The target is a protein of the PD-(D/E)XK nuclease superfamily from the bacterium Halanaerobium, and the sequence shown may be only one of its domains. The binder is a nanobody. Every structure and outcome here is computed, not measured, and any predicted effect on binding may prove mistaken.

Target sequence: MTEAEMVKICYDKFKVNNNYKNIIREVPFLSRSIDMVLVTHKNEIVSIEFKLKNWKQAIKQALDHKNGADRAYICMPEPPTGFNKLFIEELKERGIGLIEFNPADDAINFIIEAEKNDNRWFPNINSLKDIVNRIANKKIFAI

Starting nanobody: DVQLQASGGGSVQAGGSLRLSCVASQNIDDFIDTGWYRQVPGSQRERVALIFVDKTFYAGSVEGRFTISRDNAKNSIYLQMNNLKPEDSAVYYCRANDDGIYWGQGTQVTVSS

Computed backbone of the complex, before any changes:
């Protein structure tokens, strides 16, 4: 299974459950790209970084998301050794959430809830919200 | 090393109930997660139920019928299985994650029509 395949499966499942106002992939932010952004019906910006294995890099990228997102998640399959204690400690310390992807049945589970990010820099918040709103407006006009 | 002892399997008619038990050799408060898995011959082992920290998750096929629980005083994890169906027949394994995966020995559950 590739990262791209996992992203596609999760995208399709998030669309079906109707819990989100918008779901947007490959959102440009701070000279990088966020793999997926969920916009809740309360207009919260939720970022998701997808990784198959490298949880240290996933945390670095999710920390970058916290400059603009209200909540940041990492989505990973459980490794053969189980989730690492240090990884779980880092997630909890930084308020980053964890979504488990189960490749056996394609189930997704929010096993650690992300904390709301109160430390984000105000100009970065506006930048991400502006990008998301522009993408959402294109979808509205295209319908 | 963590040792897990699973028990409580057996034969039951469809619609019946069974309770599986798993006793750990150490304090289960230290585990990152605990769960029950099952395997039918010729298939991969599948997760049935999980406790991750203080949250529980179930496979769709057992939700509403199975309940995972823990008793920290007894270092034990349980799976209450109600309204059993023939497709629930499998070898059931408990699993714990304590900076590594530990498996109990399997206990057979057989549900006849």
């Amino acid at each position: 299974m590739t990262e791209a395949e996992m992203v596609k499966i999760c995208y399709d499942k998030f669309k079906v459950n109707n819990n989100y106002k918008n779901i947007i992939r490959e959102v440009p932010f701070l000279s990088r790209s966020i793999d997926m952004v969920l916009v809740t019906h309360k207009n919260e910006i939720v970022s998701i970084e997808f990784k198959l294995k490298n949880w240290k890099q996933a945390i670095k990228q999710a920390l970058d998301h916290k400059n603009g997102a209200d909540r940041a998640y990492i989505c990973m399959p459980e490794p053969p050794t189980g989730f690492n204690k240090l990884f779980i400690e880092e997630l909890k310390e930084r308020g980053i959430g964890l979504i488990e992807f189960n490749p056996a049945d394609d189930a997704i589970n929010f096993i650690i809830e992300a904390e709301k990010n109160d430390n984000r820099w105000f100009p970065n918040i506006n930048s991400l919200k502006d990008i998301v709103n522009r993408i959402a407006n294109k979808k509205i006009f295209a319908i | 090393d963590v040792q897990l002892q699973a028990s409580g399997g057996g034969s039951v008619q469809a619609g019946g109930s069974l309770r599986l038990s798993c006793v750990a050799s150490q304090n289960i408060d230290d585990f990152i997660d605990t769960g029950w898995y099952r395997q039918v011959p010729g298939s991969q082992r599948e997760r049935v139920a999980l406790i991750f920290v203080d949250k529980t998750f179930y496979a769709g096929s057992v939700e509403g019928r199975f309940t995972i629980s823990r008793d920290n005083a007894k270092n034990s994890i349980y799976l209450q299985m109600n309204n059993l169906k023939p497709e629930d027949s499998a070898v059931y394994y408990c699993r714990a994650n304590d900076d590594g995966i530990y498996w109990g020995q399997g206990t057979q559950v057989t549900v006849s029509s």

Residues are numbered sequentially along each chain, not by an antibody scheme. The target site combines a greasy patch with charged surroundings. Helices supply Lys85, Ile88 and Lys92; strands supply Glu100, Asn102, Asn109, Phe110, Ile111 and Ile112; loops supply Glu78, Pro80, Thr81, Gly82, Phe83, Asn84 and Glu113. In the starting model, the binder's CDR2 covers the greasy patch, while its CDR3 reaches the loops around Glu78 to Phe83. This design is the first incumbent, and each candidate is compared with the incumbent of the moment.

Two CDR2 positions change in the first candidate, Phe52→Asp / Phe57→Leu. Is it a stronger or weaker predicted binder?

Result: Predicted binding is weaker, and the incumbent stays. Phe52 lies against the target's Ile88, Ile111 and Ile112, and Phe57 against Asn109, Phe110 and Ile111. The candidate's model is too uncertain to show replacement contacts. A likely factor is Asp52, which would put a negative charge among isoleucines, but the pair is not separated.

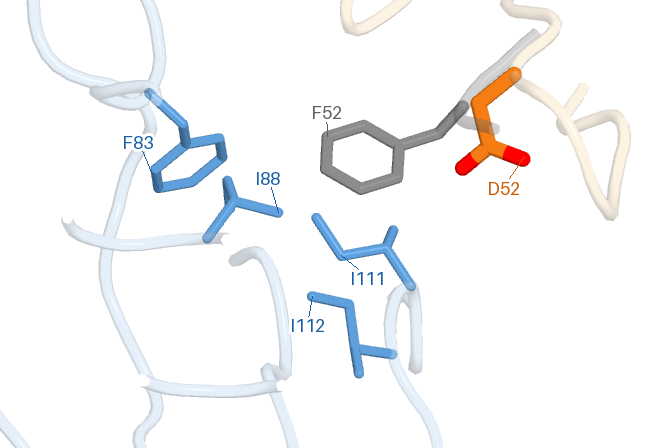
Close-up of Phe52→Asp near target residues Phe83, Ile88, Ile111 and Ile112, with the old side chain gray, the new one orange and the target blue; the variant is laid onto the earlier design's pose. Each close-up shows one of several predicted models, with close polar atoms joined by dashes; the text follows the consensus of the predictions, so the two can differ.

The next candidate alters CDR3 with Gly100→Leu / Ile101→Ala. What happens when bulk is added at one position and removed from its neighbor?

Result: The candidate comes out behind in the prediction, so the incumbent stays. Gly100 has only slight contact with the target's Thr81, whereas Ile101 covers Thr81 and Gly82. No new contacts can be read with confidence. Ala101 probably covers less of that surface, though Leu100 may share the blame.

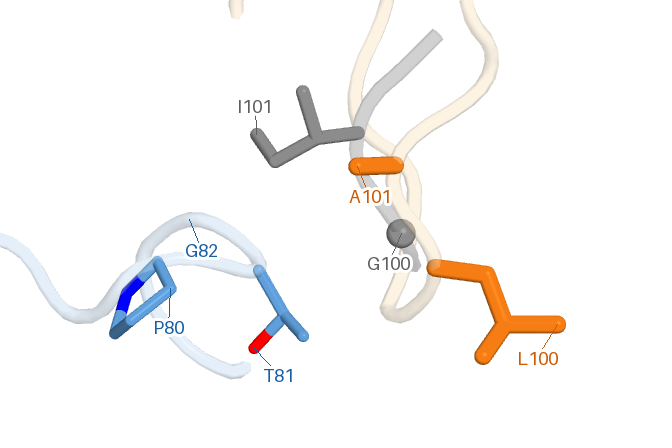
Close-up of Ile101→Ala and Gly100→Leu beside target residues Pro80, Thr81 and Gly82.

Now consider Val53→Asn / Asp99→Gln, one substitution in CDR2 and one in CDR3. Does this more polar, less charged pair matter?

Result: Predicted binding is about unchanged, and the incumbent is kept. Val53 only grazes the target's Lys92, while Asn53 hydrogen-bonds to it. Asp99 rests against Lys85 and hydrogen-bonds to its backbone; Gln99 keeps the first contact but loses the second. The gain and loss may offset each other.

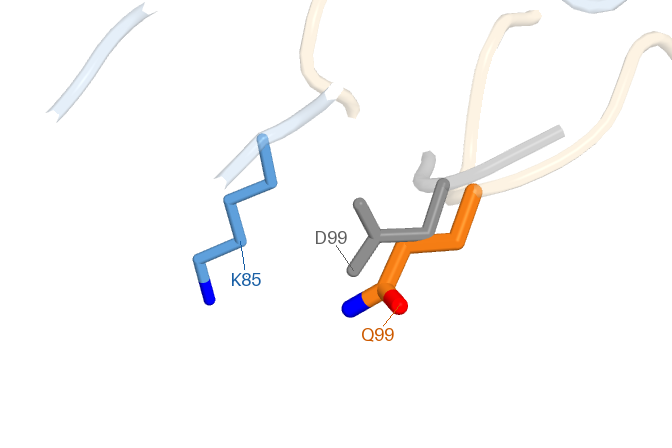
Close-up of Asp99→Gln beside target residue Lys85.

The following candidate carries Phe52→Met / Val53→Leu, adjacent substitutions in CDR2. Would you expect one nonpolar pair to outperform another?

Result: This pair is predicted to stabilize the complex by a large margin, and it becomes the incumbent. Phe52 touches the target's Ile88, Ile111 and Ile112; Met52 touches Phe83, Ile88 and Ile111. Val53 has little contact beyond a brush with Lys92, but Leu53 reaches Ile112. The larger Leu53 may cover more greasy surface, although the separate contributions are unknown.

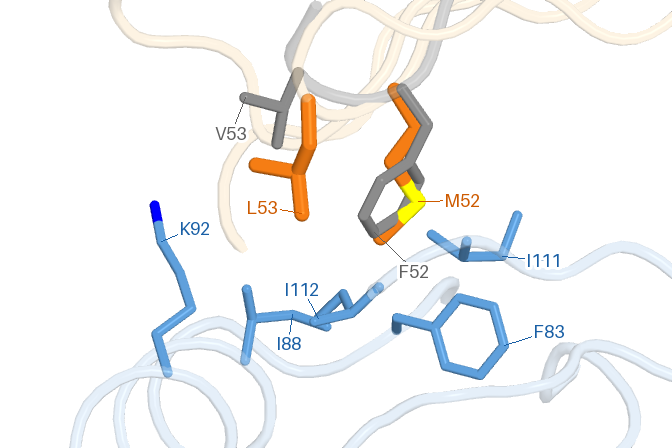
Close-up of Phe52→Met and Val53→Leu among target residues Phe83, Ile88, Lys92, Ile111 and Ile112.

With Met52 and Leu53 in place, the next candidate adds two tyrosines to CDR2, Lys55→Tyr / Phe57→Tyr. Do they help?

Result: It is a poorer predicted binder, and the incumbent stays. Lys55 forms a salt bridge with the target's Glu113 and hydrogen-bonds to the backbone of Phe110; Tyr55 instead lies against Ile112. Tyr57 keeps contact with Asn109 and Ile111, adding a hydrogen bond to Asn109, but loses Phe110. Elsewhere, Arg47 and Asp54 gain salt bridges with Glu78 and Lys92, while Asp99 loses its contact with Lys85. These mixed changes do not explain the result clearly.

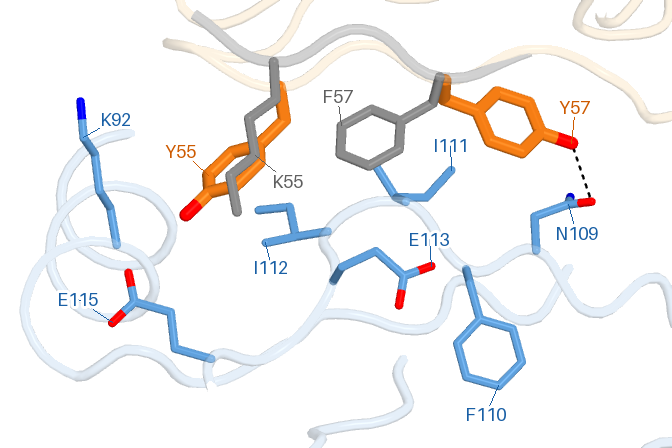
Close-up of Phe57→Tyr and Lys55→Tyr near target residues Lys92, Asn109, Phe110, Ile111, Ile112, Glu113 and Glu115, with the old binder laid onto the new pose.

Another CDR2 candidate trims two side chains, Met52→Val / Phe57→Gly. How much does their size matter?

Result: The candidate is expected to be a far weaker binder, so nothing carries forward. Met52 touches the target's Phe83, Ile88 and Ile111, and Phe57 covers Asn109, Phe110 and Ile111. The new contacts cannot be placed reliably. Gly57 has no side chain to cover the greasy surface, a plausible cause, but Val52 changes at the same time.

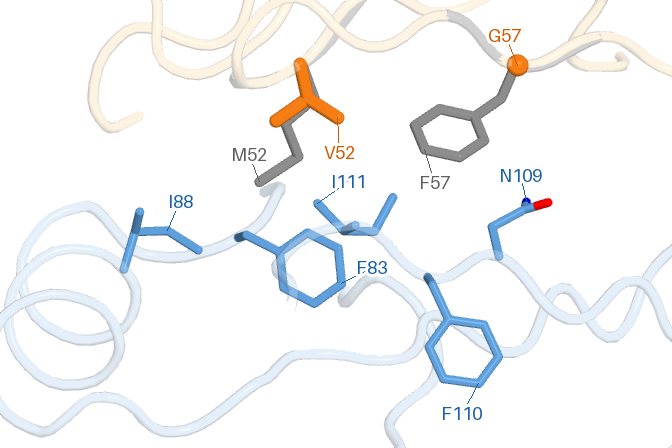
Close-up of Met52→Val and Phe57→Gly near target residues Phe83, Ile88, Asn109, Phe110 and Ile111, with the variant laid onto the earlier design's pose.

Next, Phe57→Ser is tested alone in CDR2. Can a small polar side chain do the job here?

Result: The substitution is predicted to destabilize the complex severely, and the incumbent remains. Phe57 lies firmly against the target's Asn109, Phe110 and Ile111; Ser57 makes only marginal contact with the last two. Lys55 also loses its hydrogen bond to the backbone of Phe110. Serine is probably too small and polar to cover this greasy surface.

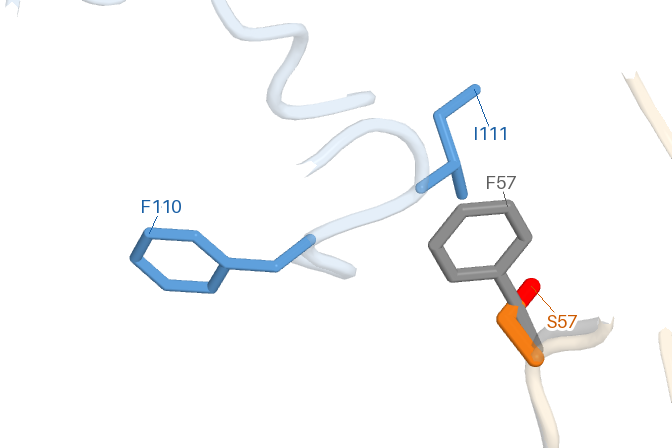
Close-up of Phe57→Ser beside target residues Phe110 and Ile111, with the old binder laid onto the new pose.

The next candidate joins CDR2 and CDR3 substitutions, Lys55→Gln / Arg95→Lys. One removes a positive charge and the other keeps it. What follows?

Result: Predicted binding is far weaker, leaving the incumbent in place. Lys55 pairs with the target's Glu113 and hydrogen-bonds to the backbone of Phe110, while Arg95 forms a salt bridge with Glu78. The candidate's own contacts are unresolved. Gln55 cannot form a salt bridge, which may contribute, but the Arg95 substitution could matter as much or more.

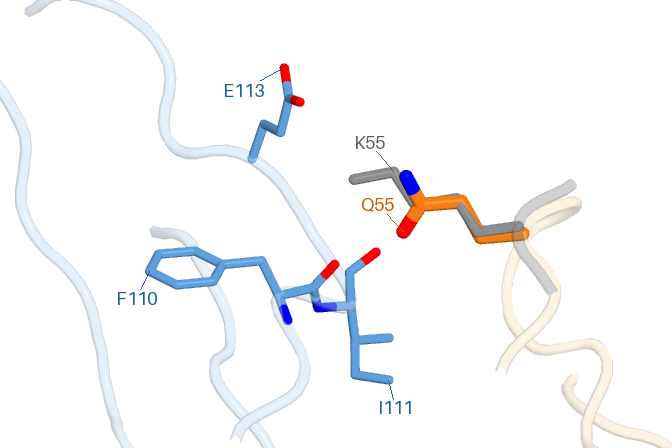
Close-up of Lys55→Gln near target residues Phe110, Ile111 and Glu113, with the variant laid onto the earlier design's pose.

Position 57 is tested alone again, this time with Phe57→Ile. Does a nonaromatic but still greasy side chain suit CDR2?

Result: The candidate comes out ahead in the prediction and becomes the incumbent. Ile57 touches the target's Asn109 but no longer Phe110 or Ile111. Lys55 loses both its contacts, with Glu113 and the backbone of Phe110. In exchange, Ile32 reaches Asn84, Arg47 pairs with Glu78, and Leu53 meets Ile111. The smaller nonpolar side chain may allow these new contacts.

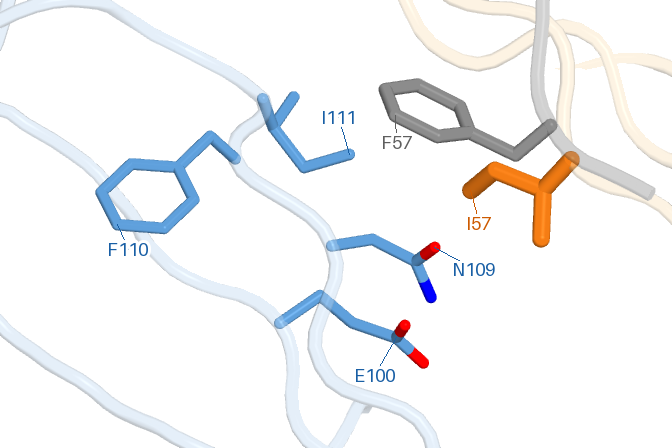
Close-up of Phe57→Ile near target residues Glu100, Asn109, Phe110 and Ile111.

The next candidate pairs Met52→Phe in CDR2 with Ile101→Leu in CDR3. Both new side chains are nonpolar. Are they interchangeable with the old ones?

Result: It is a much poorer predicted binder, and the incumbent stays. Phe52 keeps Met52's contacts with the target's Phe83 and Ile111 and adds Ile88 and Ile112. Leu101 still covers Thr81 and Gly82. Elsewhere, however, Ile32 loses Asn84, Arg47 loses Glu78, and Leu53 loses Ile88. The bulkier Phe52 may disturb its neighbors, but the two substitutions are not separated.

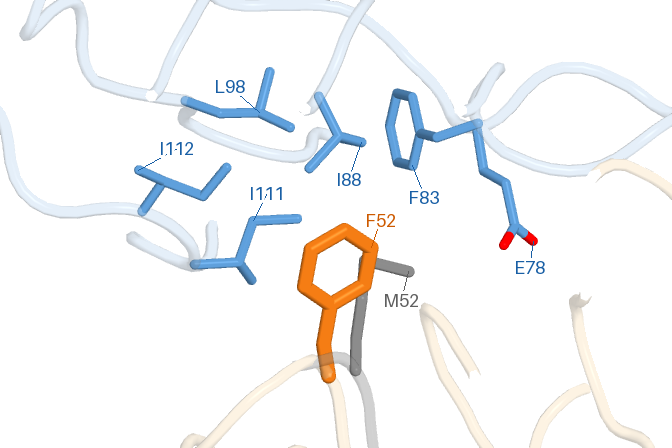
Close-up of Met52→Phe near target residues Glu78, Phe83, Ile88, Leu98, Ile111 and Ile112.

Two charged CDR3 positions come next, in Arg95→Ala / Asp99→Glu. One charge disappears; the other stays on a longer side chain. What is the effect?

Result: The pair is predicted to destabilize the complex greatly, so the incumbent stays. Arg95 forms a salt bridge with the target's Glu78, and Asp99 contacts Lys85 and hydrogen-bonds to its backbone. The new arrangement is not clear enough to interpret. Ala95 cannot pair with Glu78, a probable cost, while the share due to Glu99 is unknown.

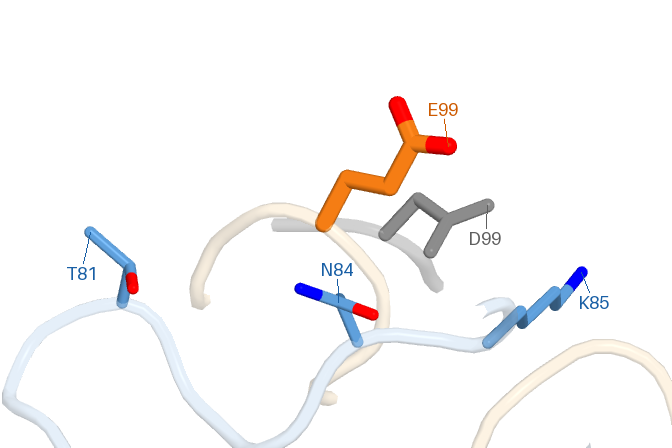
Close-up of Asp99→Glu near target residues Thr81, Asn84 and Lys85, with the variant laid onto the earlier design's pose.

A further candidate combines Ile32→Pro in CDR1 with Asp99→Glu in CDR3. Can these loops accept the pair?

Result: The candidate is expected to be a far weaker binder, and the incumbent is retained. Ile32 lies against the target's Phe83, Asn84 and Lys85, and Asp99 also engages Lys85. No dependable contacts emerge for the replacements. Proline's rigidity may disturb CDR1, but the effect cannot be assigned to either substitution.

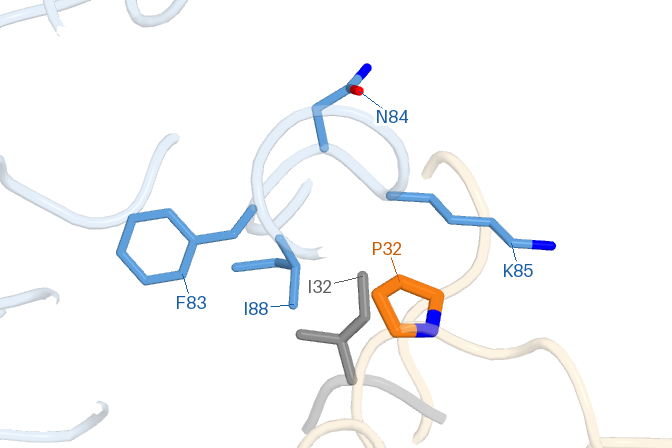
Close-up of Ile32→Pro near target residues Phe83, Asn84, Lys85 and Ile88.

Now Ile32→Leu in CDR1 accompanies Ile57→Glu in CDR2. One substitution is modest, the other introduces charge. What is predicted?

Result: Predicted binding is much weaker, and neither substitution is adopted. Ile32 contacts the target's Phe83, Asn84 and Lys85; Ile57 contacts Asn109. The modelled position of the new side chains is unreliable. Glu57 would bring a negative charge close to a largely greasy surface, a likely problem, though Leu32 is not cleared.

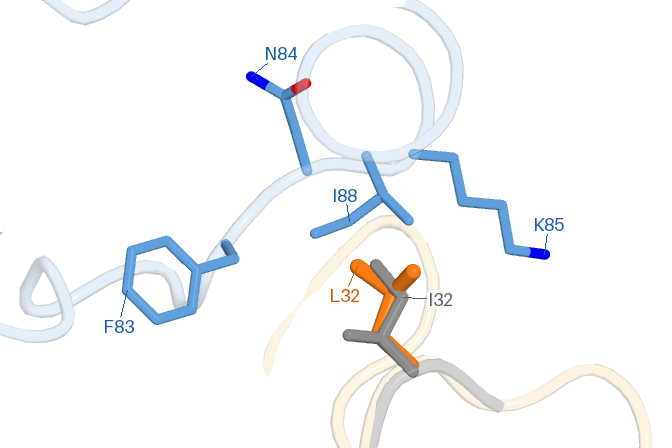
Close-up of Ile32→Leu near target residues Phe83, Asn84, Lys85 and Ile88, with the variant laid onto the earlier design's pose.

Arg95→Tyr is a single CDR3 substitution that exchanges a positive charge for an aromatic ring. Is that a fair trade?

Result: This candidate falls far behind in the prediction, and the incumbent keeps Arg95. Arg95 forms a salt bridge with the target's Glu78. Tyr95's contacts are not reliably modelled, but it carries no positive charge to replace that pairing, which probably explains much of the loss.

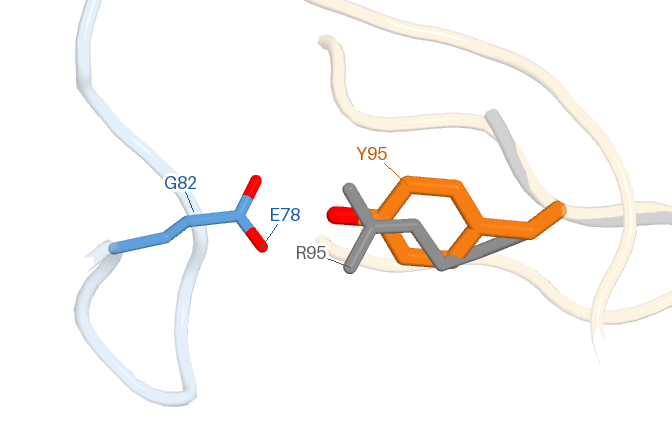
Close-up of Arg95→Tyr near target residues Glu78 and Gly82, with the variant laid onto the earlier design's pose.

The next candidate removes two negative charges, through Asp33→Ser in CDR1 and Asp98→Val in CDR3. Does the complex gain or suffer?

Result: It is a better predicted binder and becomes the incumbent. Asp33 sits near the target's Glu78, a like charge; Ser33 makes only faint contact there. Asp98 gives up a salt bridge with Lys85, and Val98 finds no lasting partner. Asn97 gains contact with Gly82, while Asp99 loses its contacts with Lys85. Relief of repulsion near Glu78 may outweigh these losses, but the pair is not separated.

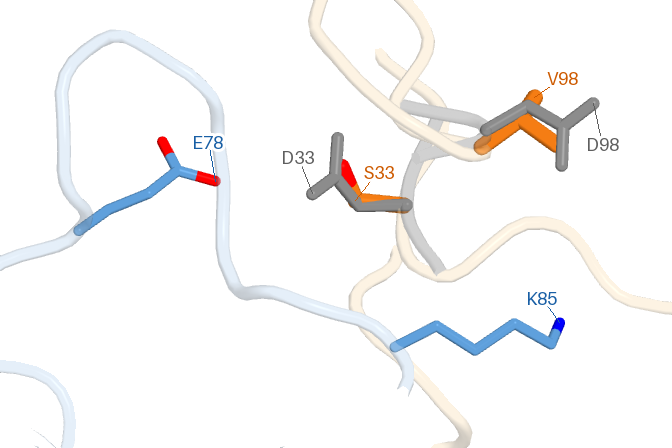
Close-up of Asp33→Ser and Asp98→Val near target residues Glu78 and Lys85.

Another CDR3 candidate carries Arg95→Gln / Ile101→Thr. Can polar, uncharged side chains serve at both positions?

Result: The pair is predicted to destabilize the complex strongly, so the incumbent stays. Arg95 pairs with the target's Glu78, and Ile101 covers Thr81 and Gly82. The replacement contacts remain uncertain. Gln95 lacks the charge needed for a salt bridge, a likely part of the loss, with Thr101's share unresolved.

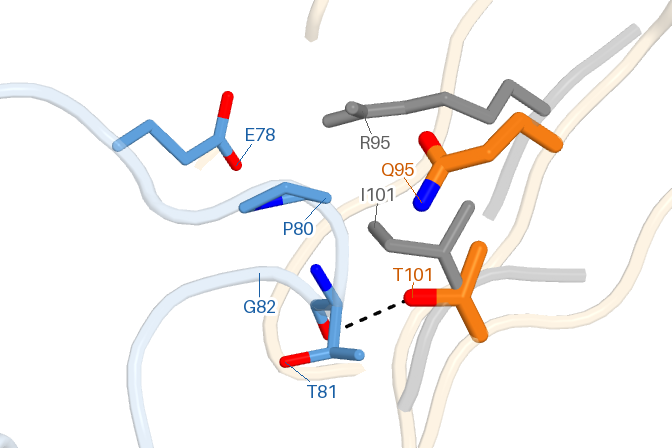
Close-up of Ile101→Thr and Arg95→Gln near target residues Glu78, Pro80, Thr81 and Gly82.

Finally, Met52→Ile is tested alone in CDR2. Does the shape of this nonpolar side chain matter?

Result: Predicted binding is essentially the same, and the incumbent keeps Met52. Both side chains contact the target's Phe83 and Ile111. Their shared nonpolar character probably makes them near equivalents here.

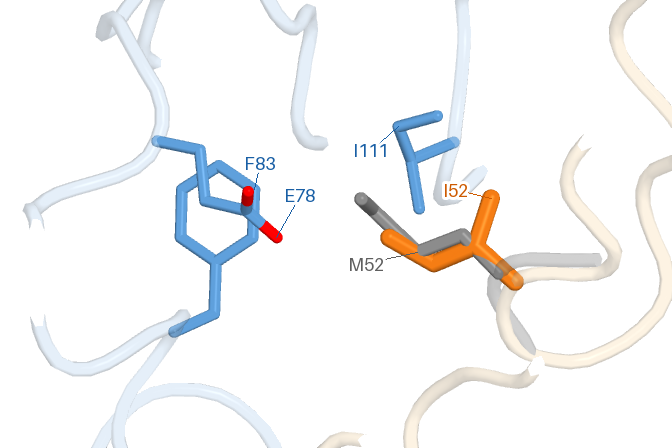
Close-up of Met52→Ile near target residues Glu78, Phe83 and Ile111.

The overall best is therefore the candidate that introduced Ser33 and Val98. It differs from the start by Asp33→Ser / Phe52→Met / Val53→Leu / Phe57→Ile / Asp98→Val and is predicted to bind far more strongly.

Final nanobody: DVQLQASGGGSVQAGGSLRLSCVASQNIDDFISTGWYRQVPGSQRERVALIMLDKTIYAGSVEGRFTISRDNAKNSIYLQMNNLKPEDSAVYYCRANVDGIYWGQGTQVTVSS

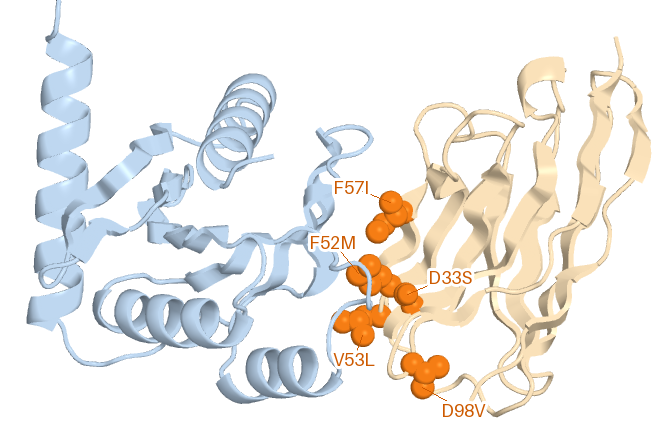
The whole final complex, with the target pale blue, the binder pale orange and the side chains that differ from the start shown as orange spheres.

What does this target want from a binder? The predictions favor a nonpolar CDR2 over the greasy patch. In the final model, Met52 meets the target's Phe83 and Ile111, Leu53 meets Ile88, Ile111 and Ile112, and Ile57 meets Asn109. Isoleucine serves about as well as methionine at 52. At 57, isoleucine is favored over phenylalanine, and serine is strongly disfavored; glycine and glutamate also appear in poor candidates, but only alongside other substitutions.

The predictions also favor positive charge facing the target's acidic residues. Arg95 pairs with Glu78, and Arg47 with both Glu78 and Glu100. Every replacement of Arg95 fares far worse, though only tyrosine is tested alone; even lysine fails in its pair. Ile101 covers Thr81 and Gly82, and its substitutions appear only in losing pairs. Ile32 meets Lys85, with the same caveat.

Avoid placing a negative charge near Glu78 or in the greasy patch, although the evidence for both comes from paired substitutions. Lys85 can still welcome an acidic partner: Asp30 pairs with it in the final model. Lastly, count contacts with caution, since a candidate can gain some locally and still be a poorer predicted binder.